User: How can an antibody grip a site where long, positively charged side chains lie among prolines and other nonpolar groups? The target is a bacterial AlpA family phage regulatory protein.

Target: MAQRKPSFPEFGFVRLPQILACIPICESAWWEGCRTGRYPKPVKLGPRTTAWRVEDIRELIERLGNGEANVR

Starting antibody Fv: VH: QVQLVQSGAEVKKPGASVKVSCKASGYTFTNYDMNWVRQAPRQGLEWMGMIIPEFGWTRYAQKFKDRVTMTRDTSTSTVYMELSSLRSEDTAVYYCARMFYDKDDDEPSGYWGQGTLVTVSS VL: DIVMTQTPLSLSVTPGQPASISCRSSESLVDDDDDQDLYWYLHKPGQPPQLLIYLASNRFSGVPDRFSGSGSGTDFTLKISRVEAEDVGVYYCMQALEWPLTFGGGTKVEIK

Backbone model:
């Protein structure tokens, strides 16, 4: 029973590397999905800092796991 | 070859508004931010604000937030900056600049428009 | 707002000699990715500003290797190993850690 820290915080924001560790697609596919509405829109936390709300990513992962969405 | 082409010089009276355009080409318009920076005579560079074309998001410097509006038209790959209630101190060259990448591009953006002189005089 | 302080205000340099420009920020420019969010621009008369150095030390594409950036935290330096005639202009540092983006006051470089 090795204890591992979760890859996502329970609340707040996550950055793209954290998302892609859990949803294994390429960056360009992720951004295309954000553009078309398939994936949540990002939030800019600073001039060079783009993040997503954790709750939006958790909702997406749940839908993908239930077969209610596709990465394509 | 990335190009940012701005609208031509303007002469305005105090109290008027000016709207400067910046047409982008040579890249995917919605993948990068667009910033506006000005330089008044004998002054340094001053950031006014930015827009994220993909989502229409804006952020303005506090100094300008009540007088500036930035918009875009994705069908023409054009951003606009409108500055209202002009004063003589607003006489400056106004630049659009693609400064930072927002997507899957590792290289920084360092592309600026040619500048638009706005002269405010009585 | 993060204040950027440049020194000197101007430099008069004999062609072929080195030049050094200092930039100090009122706050550390280290971001969450351990990048130094510091940029150097050259503004030549009659031209738009051009990017020289990004993230404190990386030369932008097409920038000659006589330009180098260094520093971290709050203290940054731009060096020109051998100043040439085309290097004349006003140099600005800029921070991109947070909004509003802010520039240093500029350093005018001239040939003597």
């Amino acid at each position: 029973m090795a204890q591992r820290k979760p890859s996502f915080p329970e609340f707040g924001f996550v950055r793209l590397p954290q998302i892609l560790a859990c949803i294994p697609i390429c960056e360009s596919a992720w951004w295309e999905g954000c553009r078309t509405g398939r994936y949540p829109k990002p939030v800019k936390l600073g001039p060079r800092t783009t993040a997503w709300r954790v709750e939006d990513i958790r909702e997406l992962i749940e839908r993908l796991g239930n077969g209610e969405a596709n990465v394509r | 070859q990335v190009q940012l082409v701005q609208s031509g010089a303007e002469v305005k009276k105090p109290g008027a508004s000016v709207k400067v355009s910046c047409k982008a080409s040579g890249y995917t318009f919605t993948n990068y931010d667009m910033n506006w920076v000005r330089q008044a005579p004998r002054q340094g560079l001053e950031w006014m604000g930015m827009i994220i074309p993909e989502f229409g998001w804006t952020r303005y410097a506090q100094k300008f937030k009540d007088r500036v509006t930035m918009t875009r038209d994705t069908s023409t790959s054009t951003v606009y900056m409108e500055l209202s209630s002009l004063r003589s101190e607003d006489t400056a060259v106004y630049y659009c600049a693609r400064m930072f990448y927002d997507k899957d591009d590792d290289e920084p953006s360092g592309y600026w428009g040619q500048g638009t002189l706005v002269t405010v005089s009585s | 707002d993060i204040v950027m302080t440049q020194t000197p205000l101007s430099l008069s340099v004999t062609p072929g000699q080195p030049a050094s420009i200092s930039c100090r920020s009122s706050e550390s420019l280290v971001d969450d990715d351990d990048d130094q969010d510091l940029y150097w621009y050259l503004h030549k008369p009659g031209q738009p500003p051009q990017l020289l150095i990004y993230l404190a030390s990386n030369r932008f594409s097409g920038v000659p290797d006589r330009f180098s950036g260094s520093g971290s935290g709050t203290d940054f330096t731009l060096k020109i190993s051998r100043v040439e005639a085309e290097d004349v202009g006003v140099y600005y540092c800029m921070q991109a850690l947070e909004w509003p983006l802010t520039f240093g006051g500029g350093t005018k470089v001239e040939i003597k």

Reply: Covering a charge takes water away from it, so a binder has to offer partners in return while also fitting the uncharged surface nearby. All structures and binding outcomes here come from computational prediction, with nothing measured. Residues are numbered sequentially along each chain, without an antibody numbering scheme.

User: What does heavy N31R do, in CDR-H1?

Reply: It ranks higher than the start and becomes the running best. Heavy Asn31 has no consistent partner, whereas the longer arginine forms a salt bridge with target Glu27 and rests against target Trp31. Its reach and flat, cationic tip probably suit this pairing of an acid and an aromatic ring.

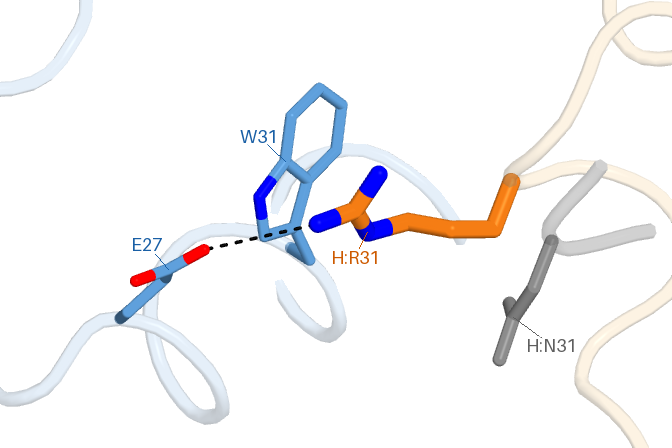
Heavy N31R is shown with the old side chain gray, the new one orange, and target Glu27 and Trp31 blue. Throughout, dashed lines are the polar contacts of just the one model drawn; the text follows the consensus of the predictions, so the two can differ.

User: And heavy D104K, in CDR-H3?

Reply: This is a poorer predicted binder than the running best. Heavy Asp104 lies against target Arg15 and Pro17 and pairs with the arginine's charge, while lysine only grazes them. The salt bridge from heavy Asp102 to target Lys44 also goes. Putting a positive charge beside target Arg15 is a likely cause.

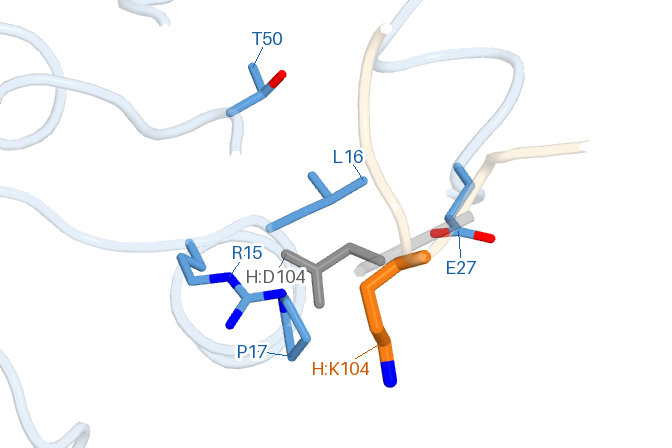
Heavy D104K is shown with target Arg15, Pro17 and Glu27.

User: What about heavy D104N at the same position?

Reply: It underperforms in silico, so aspartate stays. Asparagine touches target Leu16 and hydrogen-bonds to the backbone of target Leu16 and Thr50, but gives up the salt bridge to target Arg15. Since both neutral and positive replacements fall behind, the negative charge itself seems to matter.

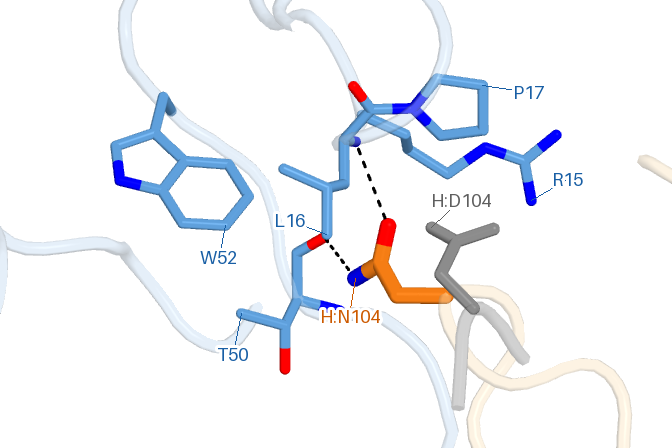
Heavy D104N appears beside target Arg15, Leu16, Pro17 and Thr50.

User: How does light D33N fare, in CDR-L1?

Reply: It ranks far lower and is dropped. Light Asp33 forms a salt bridge with target Arg15, but asparagine finds no lasting contact, and the backbone hydrogen bond between heavy Tyr101 and target Arg48 disappears too. The two side chains are nearly the same shape, which points to charge as the difference.

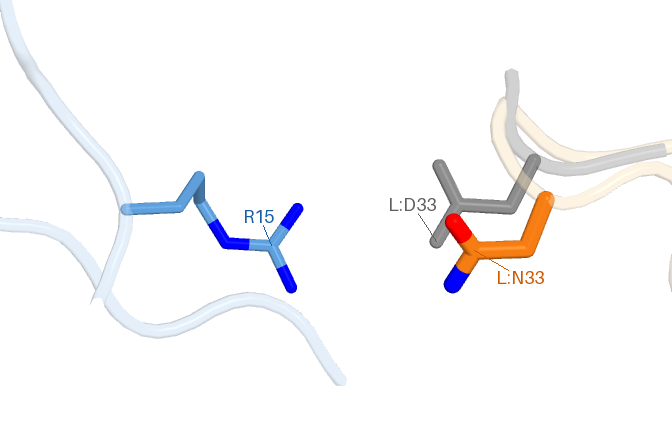
Light D33N is drawn with target Arg15.

User: The next step is heavy Y101E, in CDR-H3. What happens?

Reply: It outperforms the running best in silico and is kept alongside heavy N31R. Heavy Tyr101 makes a backbone hydrogen bond to target Arg48. Glutamate preserves that bond and adds a salt bridge to the same arginine, so the gain plausibly comes from putting the side chain to work as well.

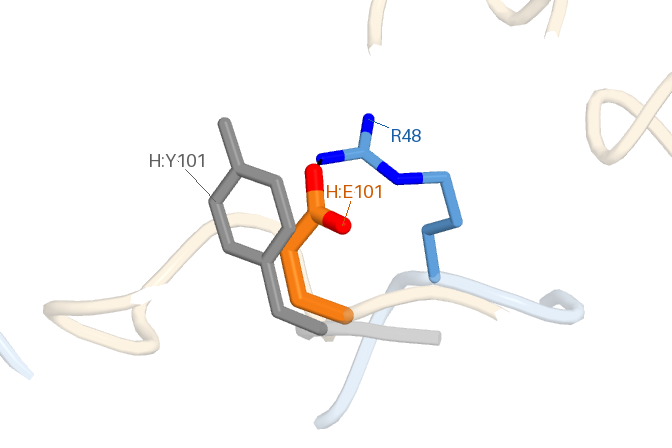
Heavy Y101E is shown with target Arg48.

User: What comes of light A96E, in CDR-L3?

Reply: The result is a far poorer predicted binder, and alanine remains. Both side chains sit against target Arg48, but glutamate makes no salt bridge there, and heavy Asp102 loses its bridge to target Lys44. Target Arg48 already has acidic partners, so another may bring crowding and an unpaired charge.

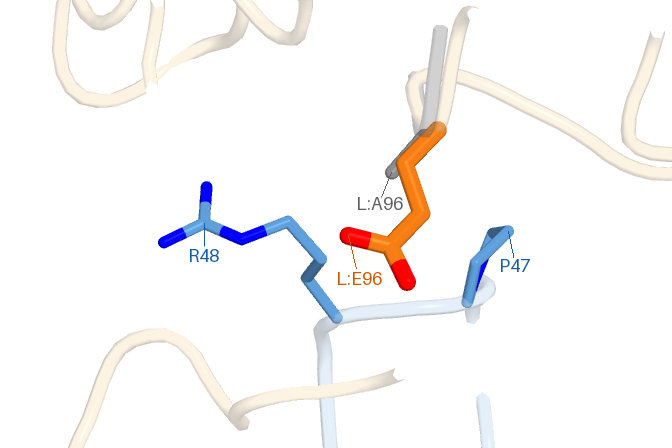
Light A96E appears with target Pro47 and Arg48.

User: And light W99L, in the same loop?

Reply: It underperforms by a wide margin in silico and is set aside. Light Trp99 spreads across target Lys44, Leu45, Gly46 and Pro47, of which leucine reaches only the proline. Heavy Lys103 also loses its hydrogen bond to target Thr49, and light Ala96 its contact with target Arg48. This stretch apparently needs the breadth of the indole ring, beyond mere hydrophobicity.

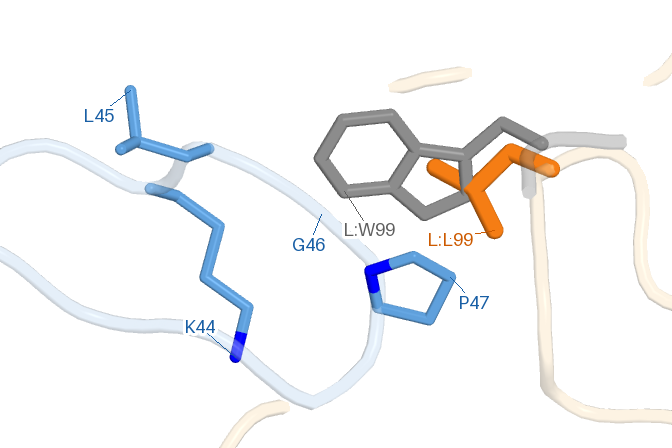
Light W99L is drawn with target Lys44, Leu45, Gly46 and Pro47.

User: How does light L55Y, in CDR-L2, compare?

Reply: It ranks far below the running best, which keeps its leucine. Light Leu55 only brushes target Arg48, while tyrosine presses against it and makes a hydrogen bond. However, CDR-H3 loses the backbone hydrogen bond from heavy Glu101 to target Arg48, the bridge from heavy Asp102 to target Lys44, and the bond from heavy Lys103 to target Thr49. The larger ring may win its own contact by unsettling that loop.

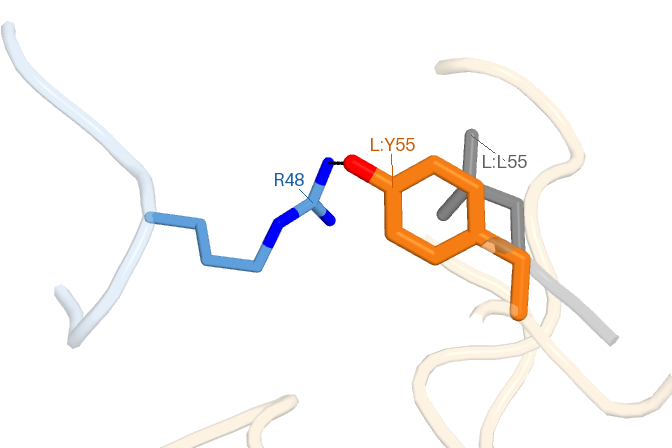
Light L55Y is shown beside target Arg48.

User: What is the effect of heavy W57R, in CDR-H2?

Reply: The ranking is about the same, and the mutation is not carried forward. Heavy Trp57 leans on target Lys41, whereas arginine hydrogen-bonds to the backbone of target Pro42. Trading a packing contact for a polar one seems to come out even.

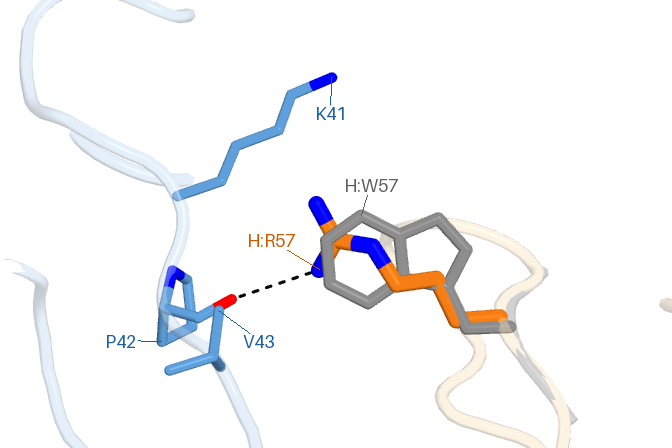
Heavy W57R appears with target Lys41, Pro42 and Val43.

User: What about heavy K103Y, in CDR-H3?

Reply: This variant is a much poorer predicted binder, so lysine stays. Despite lying near the like charge of target Arg15, heavy Lys103 fits against target Arg15 and Arg48, bonds backbone to backbone with the latter, and hydrogen-bonds to target Thr49. Tyrosine instead settles on target Trp31, which heavy Arg31 no longer touches. Heavy Glu101 loses its backbone hydrogen bond and heavy Asp102 its salt bridge, suggesting that the lysine helps seat the whole loop.

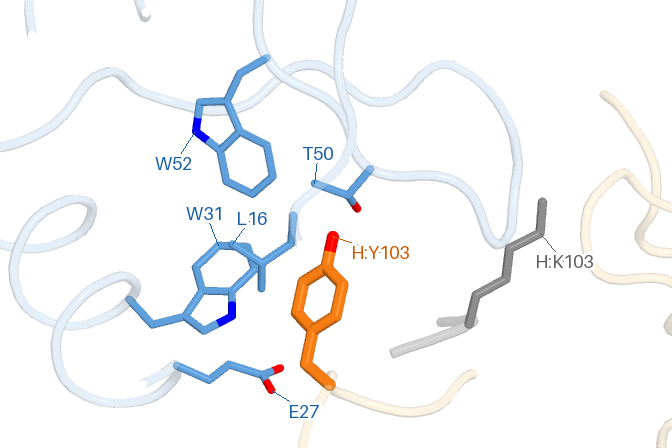
Heavy K103Y is shown with the old binder laid onto the new pose, near target Leu16, Glu27, Trp31, Thr50 and Trp52.

User: How does heavy E54D do, in CDR-H2?

Reply: It performs about equally in silico and is not adopted. Glutamate and aspartate both rest against target Arg35 without forming a salt bridge, so shortening the acid appears to change little.

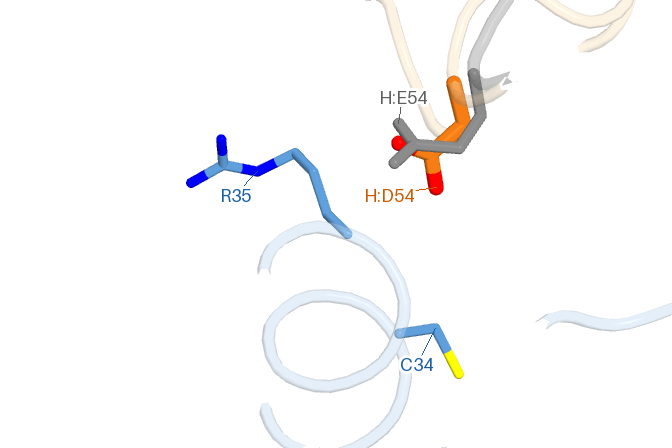
Heavy E54D is drawn with target Cys34 and Arg35.

User: And light L101I, in CDR-L3?

Reply: It ranks roughly level with the running best, which stays unchanged. Either isomer contacts target Pro47, whose nonpolar ring seems indifferent to where the side chain branches.

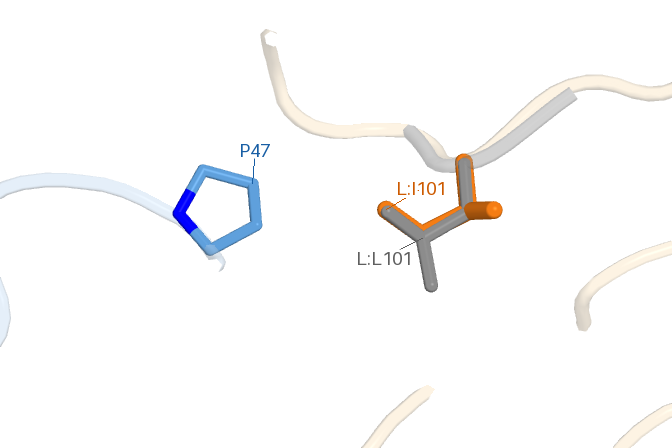
Light L101I appears beside target Pro47.

User: What does heavy E54M do, back in CDR-H2?

Reply: It gives a better predicted binder, and the mutation joins the running best. Where heavy Glu54 touches only target Arg35, methionine lies against target Trp31, Cys34 and Arg35. A flexible, nonpolar chain probably fits this helical face better than either acid, with no charge to strip of water.

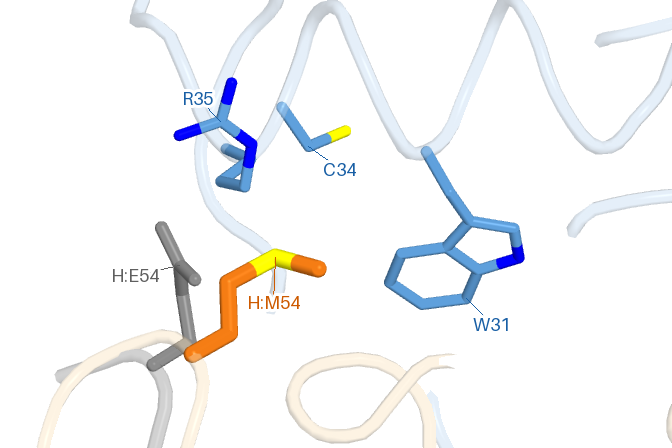
Heavy E54M is shown with target Trp31, Cys34 and Arg35.

User: What happens with light A96T?

Reply: Predicted binding is about the same, and alanine is retained. Threonine contacts target Arg48 just as alanine does. Taken with the glutamate result, this suggests room for a small neutral residue but not a long acidic one.

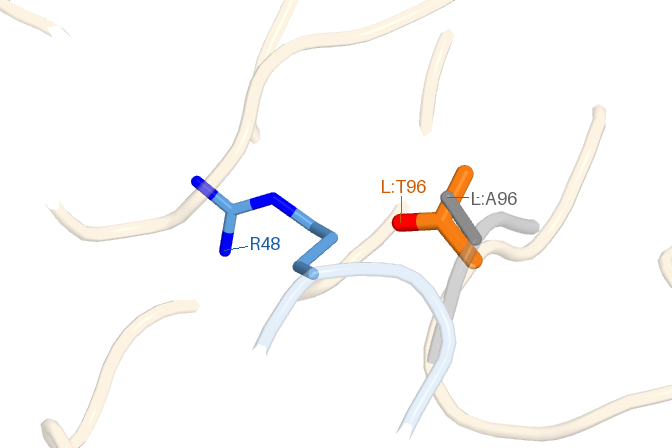
Light A96T is drawn with target Arg48.

User: And light E98F, also in CDR-L3?

Reply: This step makes no clear difference in silico, so glutamate remains. Both side chains merely skim target Pro47. The position probably lies too near the edge of the interface for this change in chemistry to count.

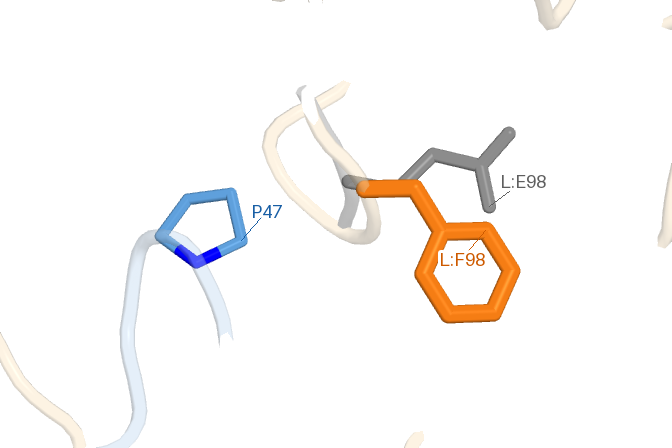
Light E98F appears with target Pro47.

User: How does heavy D102G fare, in CDR-H3?

Reply: It ranks lower and is not kept. Heavy Asp102 forms a salt bridge with target Lys44 and hydrogen-bonds to both the backbone and side chain of target Thr50. Glycine loses these and has only a glancing contact with target Arg48. The missing carboxylate is the likely cause, perhaps together with a looser loop.

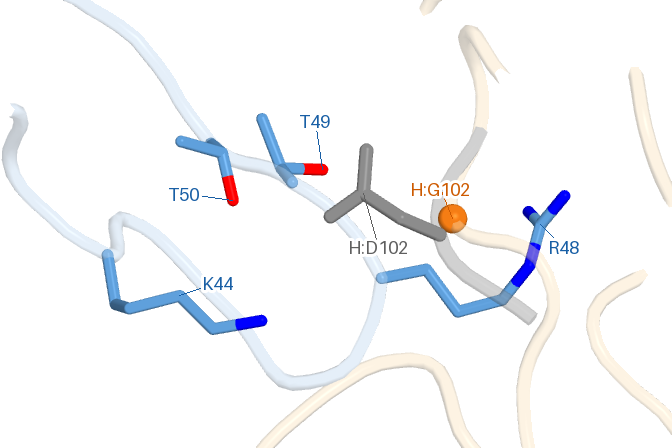
Heavy D102G is shown with target Lys44, Arg48, Thr49 and Thr50.

User: Which design is best overall?

Reply: The one carrying heavy N31R+E54M+Y101E, with the light chain unchanged. It is a far better predicted binder than the start, and its interface is modelled with confidence.

Its sequence is: VH: QVQLVQSGAEVKKPGASVKVSCKASGYTFTRYDMNWVRQAPRQGLEWMGMIIPMFGWTRYAQKFKDRVTMTRDTSTSTVYMELSSLRSEDTAVYYCARMFEDKDDDEPSGYWGQGTLVTVSS VL: DIVMTQTPLSLSVTPGQPASISCRSSESLVDDDDDQDLYWYLHKPGQPPQLLIYLASNRFSGVPDRFSGSGSGTDFTLKISRVEAEDVGVYYCMQALEWPLTFGGGTKVEIK

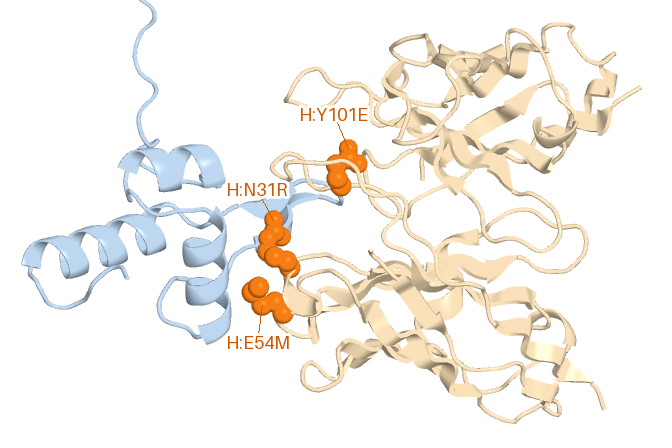
The whole final complex is shown with the target pale blue, the binder pale orange, and the side chains of heavy N31R+E54M+Y101E as orange spheres.

User: So what does this target want from a binder?

Reply: The predictions favor well-placed acids around its basic residues. Target Arg15 pairs with heavy Asp104 and light Asp33, target Lys44 with heavy Asp33 and Asp102, and target Arg48 with heavy Glu101 and light Asp31 and Asp37. They also favor a broad aromatic ring at light 99, over the stretch from target Lys44 to Pro47, and lysine over tyrosine at heavy 103. On the helical face around target Trp31, the preference shifts to a long cation at heavy 31 that reaches target Glu27, and a flexible nonpolar chain at heavy 54. Heavy 57, light 98 and light 101 tolerate the replacements tried.

The predictions argue against neutralizing or reversing the acids at target Arg15, stripping the side chain from heavy 102, or shrinking light Trp99. They also disfavor a long acid at light 96 or a bulky ring at light 55, where added size beside target Arg48 comes with lost bonds along CDR-H3.